The surface this binder covers on ribosomal RNA large subunit methyltransferase G is a helical patch of aromatic and aliphatic side chains, bordered by charged residues and loops. The binder is a 71-residue miniprotein with three helices.

Target sequence: MPLFATPFAQLDLVRQPEQDGEPLQAFDAADEYLLNQLHERGVTAQCRVLVLNDAFGALAASLAPHVQVTSSGDSHLGFLALRKNLARNGLDLGSVRFVPASETAVGPFDHVLVKVPKTLALLEEQLIRLHGQLAPGAQVVAAGMVKHLPRAAGDLLERYIGPMHASLAVKKARLLIAEAAERPQPRSPYPTRYRLEQPPLTLLNHANVFCREGLDIGTRAFLPHLPRSLGALRAADLGCGNGVLGIAYALLNPQAELALVDESYMAVQSARENWRAALGERPATFRADDGLAGQAAGSLDLVLCNPPFHQQQVVGDFLAWRMFLQARDALAAGGELWIVGNRHLGYHAKLKRLFRGVEQVAANPKFVILKAGK

Starting binder: HGLTDTQIFKKLLQIYEFFYSNAEEYDEDNEEDQIAREEFDGLFQRFLNGEDTDEDYKLLDRLLKYVRRRR

In silico complex, binder last:
């Protein structure tokens, strides 16, 4: 397995979730380019470096022995990868300060390295939160592979940080380099809010939450068919997002024990805030997790899941299958998984592969609601 | 074959990531890579739907060797 060789370190890195056998490389040319550029600018042990959206910890692990590193992102999988890769390379987890993207990383920072995320709203909120956190003369450098690097990323850097220019491409990676300048106190457009009539809820959504502007149409189809009055079942909302499924279920089941889980820190934060607004001090678990990996086997009676949508069916099916496997493992014997899915995705057959029995609870022209018994 | 669903998933994950997670080694203009991707897409659908056969386990092993060689 090739080592990640940088001007700062030589590292053995693996991806999360863990692969069987010889895993794919947990770094790319954008990681290389960011570290080469930082090395050319020169750093000292006293430099304070913020790393954003470091998918596998390649940047943070490279820098940890040399500078004061803060790592921040919205992905719990990214945190798990960082922890694992620090340990694999003989570095203490405490050598890197991790701050979830749901919180402000308190500076000042002399350098900020950014892996441009898929979601521009996440980037926007992260740049807004840098206001007041940059040292004089700080540079914010964002990177991505050219085919995944939208022009709008540069516009956000210009707007919130300072004058920006793009580098030449190197190994199909490009840098967007912004020099910190005075900018007005920004006003974040996040969180956003929308209103439901049935159940009557106002739902807030932090920047990286799926469908933050309105109720997902699959979830809209699911809500009228949620089971009710089931007593004190142990239930989870898997991939909870803003928490709407778990909250709606809890309103219909006052005695239920709820866990609302998502790998996004901003989703978990949104779910917690929306739960409090709707249900007050009623207890529940809100957990950033790799699906249900943190859930004890056989510890649940019910799992609710709206699997992620993806334009490429293979990607969507892969993500859904992982969630179904995790749900099956977390369910007690006789426990049930309830899902909503587009009728054309064939979820009945896919669930039948994994579960003892599958029943259609409801359908409309576009969606089906299925329950699968362990 | 003796593999659990989780073990099958982990094997499929390695192949999936080569084709769908921006692996540097994947070349969408390479004819062999395109053939292997088409074989994977079919294999994956058969496993998902419970339609997998003994030949699909052999194909799984062959595709694993292919993507490891390409790395």
């Amino acid at each position: 397995m090739p080592l990640f060789a940088t001007p700062f370190a030589q590292l053995d890195l693996v991806r999360q979730p863990e692969q069987d056998g010889e895993p794919l490389q947990a770094f790319d040319a954008a990681d290389e380019y960011l570290l080469n550029q930082l090395h050319e600018r020169g750093v000292t042990a006293q430099c304070r470096v913020l790393v954003l959206n470091d998918a596998f910890g390649a940047l943070a692990a490279s820098l940890a022995p040399h500078v004061q590193v803060t790592s921040s992102g919205d992905s719990h999988l990214g945190f798990l990868a960082l922890r694992k890769n620090l340990a694999r390379n003989g570095l203490d987890l405490g050598s890197v300060r991790f701050v979830p993207a749901s919180e402000t990383a308190v500076g000042p920072f002399d350098h900020v390295l950014v892996k441009v995320p898929k979601t521009l709203a996440l980037l926007e909120e992260q740049l807004i939160r840098l206001h007041g956190q940059l040292a004089p003369g700080a540079q914010v450098v964002a990177a991505g592979m050219v085919k995944h690097l939208p022009r709008a990323a540069g516009d956000l850097l210009e707007r919130y940080i300072g004058p920006m220019h793009a580098s030449l491409a190197v190994k199909k990676a490009r840098l967007l380099i912004a020099e910190a300048a005075e900018r007005p106190q920004p006003r974040s457009p996040y969180p956003t809010r929308y209103r439901l009539e049935q159940p009557p809820l106002t739902l807030l959504n932090h920047a990286n939450v799926f469908c933050r502007e309105g109720l997902d149409i699959g979830t809209r189809a699911f809500l009228p068919h949620l089971p009710r009055s089931l007593g004190a079942l142990r239930a989870a909302d898997l991939g909870c997002g803003n928490g709407v499924l778990g909250i709606a279920y809890a309103l219909l089941n006052p005695q239920a024990e709820l866990a609302l889980v998502d790998e996004s820190y901003m989703a978990v934060q949104s779910a917690r805030e929306n739960w409090r607004a709707a249900l007050g001090e009623r207890p529940a678990t809100f957990r950033a997790d790799d699906g249900l990996a943190g859930q004890a086997a056989g510890s649940l009676d019910l799992v609710l899941c709206n699997p992620p949508f993806h334009q490429q069916q293979v990607v969507g099916d892969f993500l859904a299958w992982r969630m179904f496997l995790q749900a099956r493992d977390a369910l007690a014997a006789g426990g049930e998984l309830w899902i909503v899915g587009n009728r054309h995705l064939g979820y009945h057959a896919k669930l039948k592969r994994l579960f003892r029995g599958v029943e259609q609870v409801a359908a409309n022209p576009k969606f089906v609601i299925l329950k699968a018994g362990k | 074959h003796g593999l659990t669903d989780t073990q099958i998933f982990k094997k499929l994950l390695q192949i999936y990531e080569f084709f769908y997670s921006n692996a540097e080694e994947y070349d969408e203009d390479n004819e062999e890579d395109q053939i292997a991707r088409e074989e994977f897409d079919g294999l994956f659908q058969r496993f998902l739907n419970g339609e997998d056969t003994d030949e699909d386990y052999k194909l799984l092993d062959r595709l694993l060797k292919y993507v490891r060689r390409r790395r």

All structures and binding outcomes here are computed predictions, not measurements. Each mutant is made from, and compared with, the template, meaning the best design so far.

Problem: Ile8, in the binder's first helix, only grazes the target's Trp321 and Arg353. I8Y would impair recognition of the target. True?

Solution: True, predicted recognition is impaired. Tyr8 finds no steady partner, and binder Asp5 loses its salt bridge to target Arg328. The larger ring may unsettle its neighbours without contributing anything itself.

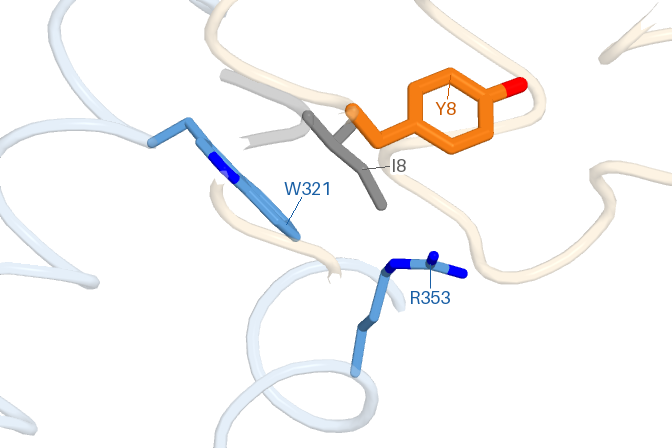
I8Y is shown with the old side chain in gray, the new one in orange, and target Trp321 and Arg353 in blue. Only one of the repeated predictions is pictured each time, with dashes for its possible hydrogen bonds; the text counts only contacts that most of the models share.

Problem: Phe40, in the binder's second helix, brushes target Val314. Can you tell whether F40K improves or worsens binding?

Solution: Neither; it looks neutral in the prediction, and the template stands. Lys40 makes no lasting contact, and the ring probably had little to lose.

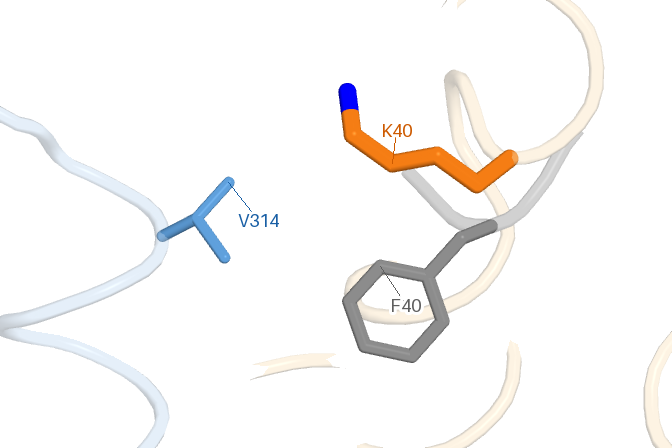
F40K is shown beside target Val314.

Problem: Gln45, also in the binder's second helix, hydrogen-bonds to target Asp317. Is Q45H bad news for binding?

Solution: No, the predicted news is neutral, and Gln45 stays. Histidine gives up the bond without replacing it, which suggests that this bond is worth little in the present template.

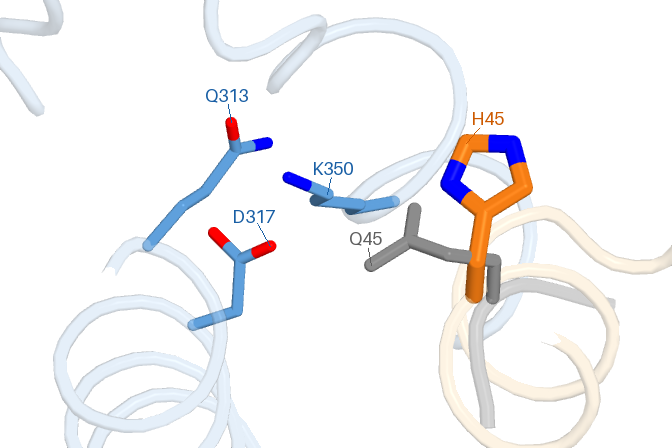
Q45H appears with target Gln313, Asp317 and Lys350.

Problem: Glu17, in the binder's first helix, forms a salt bridge with target Arg15, hydrogen-bonds to Gln19 and rests against Leu24. If we introduce E17F, should we expect the binder to improve?

Solution: No, expect no meaningful change, so Glu17 remains. Phe17 lies against the target's Gln19, Leu24 and Phe318, and this packing may roughly repay the lost polar bonds.

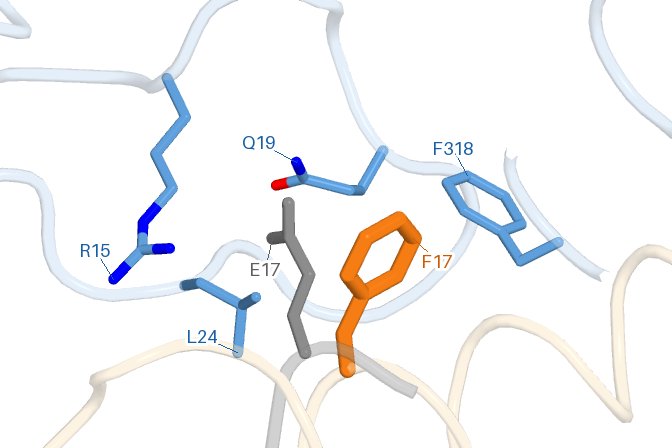
E17F is drawn among target Arg15, Gln19, Leu24 and Phe318.

Problem: Arg68, in the binder's third helix, just reaches target Asp20 and Gly21. R68L would impair recognition. True?

Solution: Not true; modelled recognition stays steady, as does the template. Leu68 merely skims target Glu22, so the position seems too peripheral to matter much.

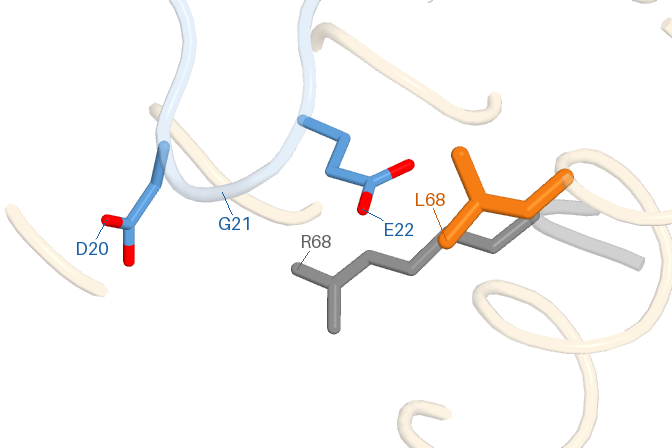
R68L is shown with target Asp20, Gly21 and Glu22.

Problem: Leu48, in the binder's second helix, sits against target Asp317, Trp321 and Lys350. Does L48S improve or worsen binding?

Solution: It improves predicted binding greatly, and this mutant becomes the template. Ser48 still touches Trp321 and Lys350 but no longer Asp317. Binder Asn49 gains a hydrogen bond to target Lys350, and binder Phe9 reaches target Trp321. A bulky, greasy leucine plausibly fits poorly between two charged residues, whereas a small polar serine lets the helix settle.

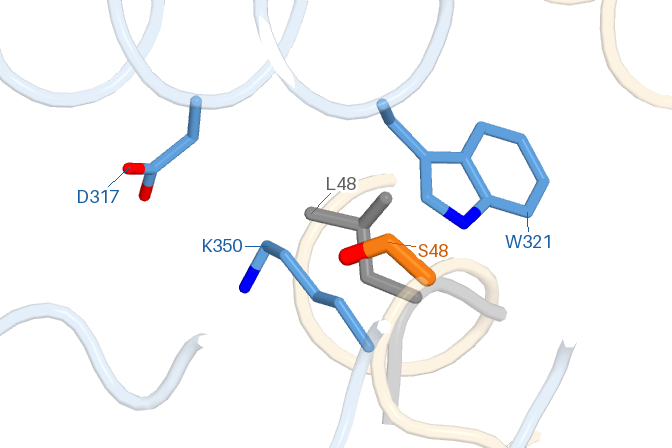
L48S appears with target Asp317, Trp321 and Lys350.

Problem: Arg71, in the loop that ends the binder, has no stable hold on the target in this template. Is R71A bad news for binding?

Solution: No, good news: computed binding rises, and R71A joins L48S in the template. Ala71 lightly touches target Pro23 and Leu24. Binder Phe18 now meets that same Leu24, and binder Ser48 hydrogen-bonds to target Lys350, although binder Lys11 loses its salt bridge to target Asp20. Removing a long, unpartnered charge may let the target loop come closer.

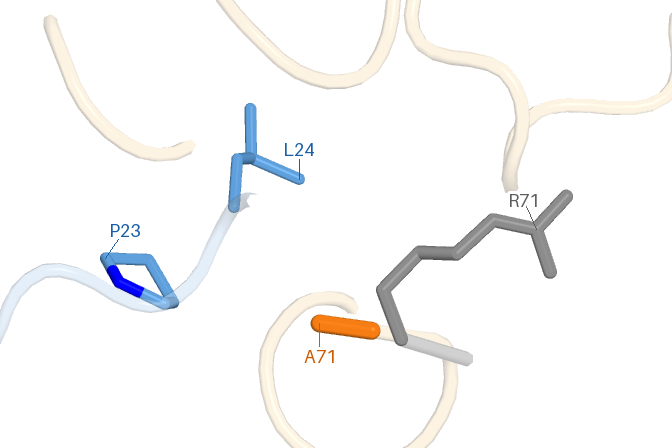
R71A is drawn beside target Pro23 and Leu24.

Problem: Leu13, in the binder's first helix, nestles against target Pro17 and Phe318. If we introduce L13V, should we expect improvement?

Solution: No, expect a decline; the template keeps Leu13. Valine retains Phe318 but loses Pro17, and binder Leu12 slips off Phe318. Either its shorter reach or its branching next to the backbone could be responsible.

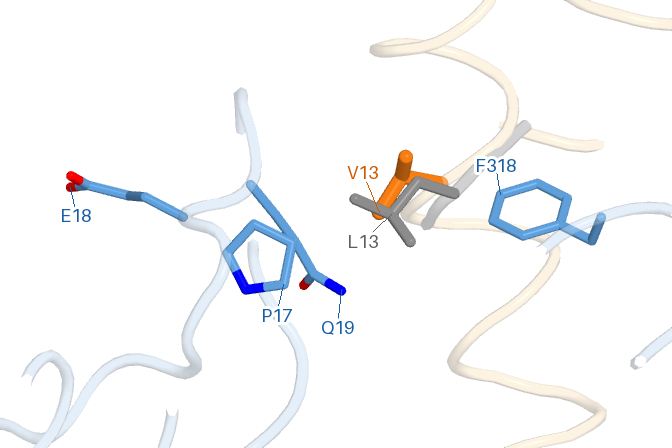
L13V is shown with target Pro17, Glu18, Gln19 and Phe318.

Problem: Asn49, in the binder's second helix, touches target Ala349 and hydrogen-bonds to Lys350. N49L would impair recognition. True?

Solution: True, recognition is predicted to suffer, and Asn49 stays. Leu49 leans on Lys350, but its side chain cannot accept a hydrogen bond, and binder Gln45 also loses its bond to target Asp317. This charged edge appears to prefer polar partners.

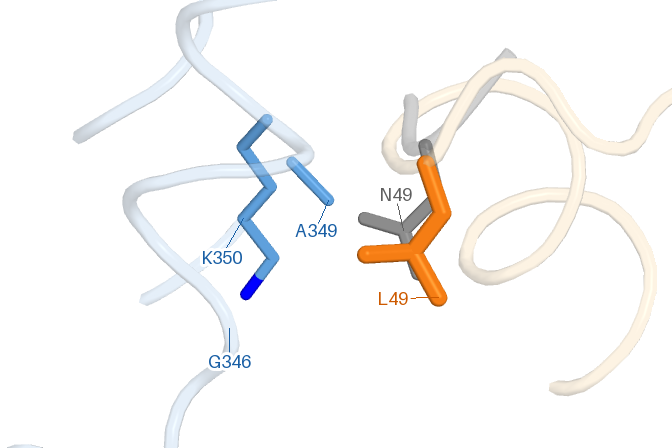
N49L appears with target Gly346, Ala349 and Lys350.

Problem: Binder Leu13 spans target Pro17 and Phe318 from the first helix. Can you tell whether L13I improves or worsens binding?

Solution: It worsens predicted binding sharply and is not kept. Like valine, isoleucine holds Phe318 and loses Pro17, while binder Leu12 again parts from Phe318. Isoleucine is as large as leucine, so shape is the likelier cause: both replacements branch at the beta carbon, which puts bulk near the backbone and suits a helix less well.

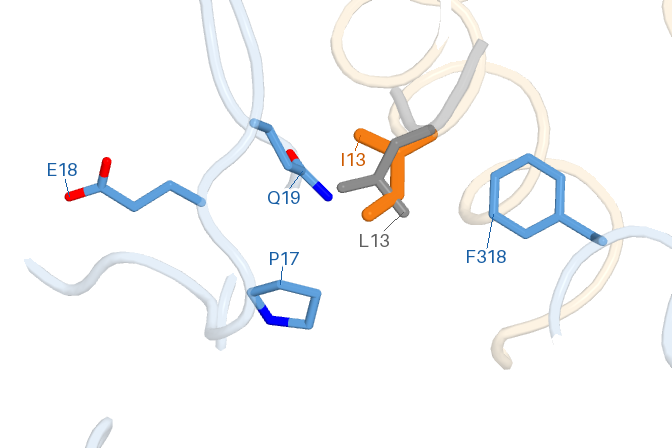
L13I is drawn with target Pro17, Glu18, Gln19 and Phe318.

Problem: Tyr20, at the end of the binder's first helix, covers target Gln312, Val314 and Val315. Is Y20Q bad news for binding?

Solution: Yes, modelled binding suffers badly, so Tyr20 remains. Gln20 scarcely reaches Gln312 and Val315, and binder Glu24 loses its contacts with target Gln25 and Asp28. A slender polar chain probably cannot bury the valines as a broad ring does.

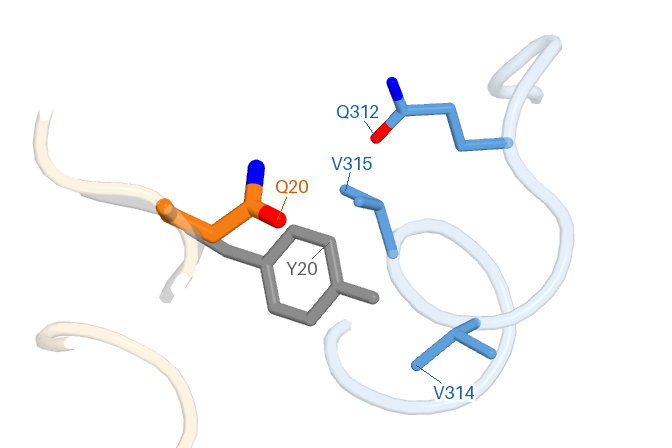
Y20Q is shown against target Gln312, Val314 and Val315.

Problem: Phe9, in the binder's first helix, lies among target Phe318, Trp321, Arg322 and Leu325. If we introduce F9M, should we expect the binder to improve?

Solution: Yes, improvement is expected, and F9M enters the template. Met9 touches the same residues, while the distant binder Glu24 gains contact with target Ala29. The contacts do not readily explain the gain; perhaps flexible methionine fits this hydrophobic patch more comfortably than a rigid ring.

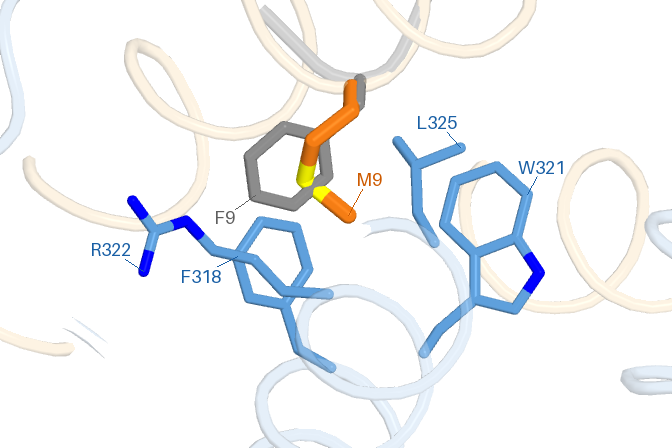
F9M appears among target Phe318, Trp321, Arg322 and Leu325.

Problem: Binder Met9 now occupies that first-helix position, against target Phe318, Trp321, Arg322 and Leu325. M9V would impair recognition. True?

Solution: True, computed recognition weakens, and Met9 is retained. Val9 keeps the other partners but misses Phe318, which binder Phe40 also lets go. Both methionine and phenylalanine reach that ring, so valine is probably too short.

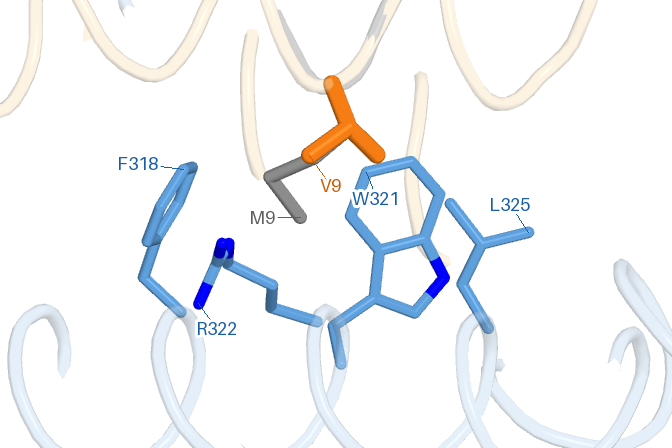
M9V is drawn among target Phe318, Trp321, Arg322 and Leu325.

Problem: Binder Glu25, in the loop after the first helix, rests on target Gln25. Does E25R improve or worsen binding?

Solution: Neither; the prediction is neutral, and the template is unchanged. Arg25 keeps the contact and adds a hydrogen bond to the same glutamine. That partner is uncharged and water likely competes for it, which may explain why neither the charge reversal nor the bond counts for much.

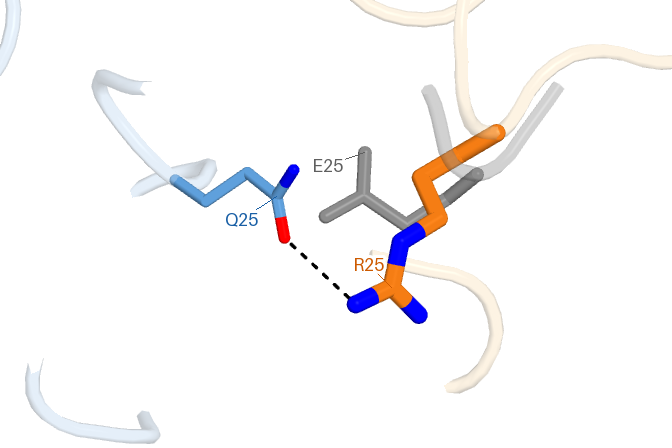
E25R is shown beside target Gln25.

Problem: Asp52, in the loop after the binder's second helix, forms a salt bridge with target Arg353. Is D52E bad news for binding?

Solution: No, predicted binding is about the same, and Asp52 stays. Glu52 makes the same salt bridge, so the pairing seems to tolerate a longer side chain.

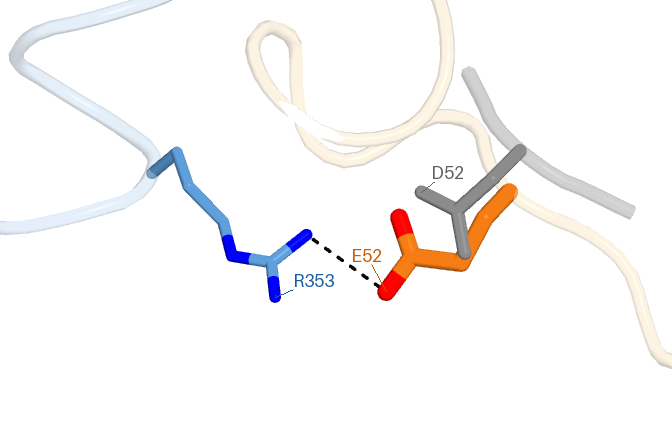
D52E appears beside target Arg353.

The best design overall is L48S+R71A+F9M, which is predicted to bind far better than the start and has a confidently modelled interface.

Final binder: HGLTDTQIMKKLLQIYEFFYSNAEEYDEDNEEDQIAREEFDGLFQRFSNGEDTDEDYKLLDRLLKYVRRRA

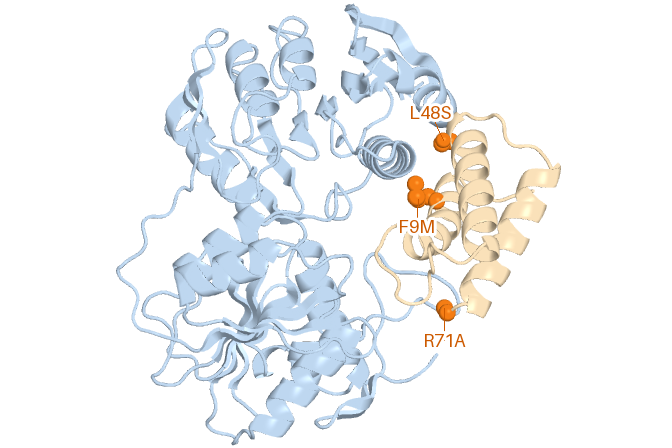
The whole final complex shows the target in pale blue and the binder in pale orange, with the side chains of L48S+R71A+F9M as orange spheres.

What, then, does this target want? The predictions favor a first helix that lays well-shaped hydrophobic side chains around target Phe318, Trp321, Val314 and Val315. Binder position 9 does best with long, flexible methionine, position 13 with leucine reaching target Pro17, and position 20 with a tyrosine ring. Near target Lys350, they favor small polar binder residues, Ser48 and Asn49, and at the binder's end they prefer alanine to arginine.

Either acid at binder position 52 pairs with target Arg353, and binder positions 17, 25, 40, 45 and 68 each tolerate the one replacement tried. The predictions argue against valine at binder position 9, beta-branching at 13, tyrosine at 8, glutamine in place of the ring at 20, and leucine at 48 or 49.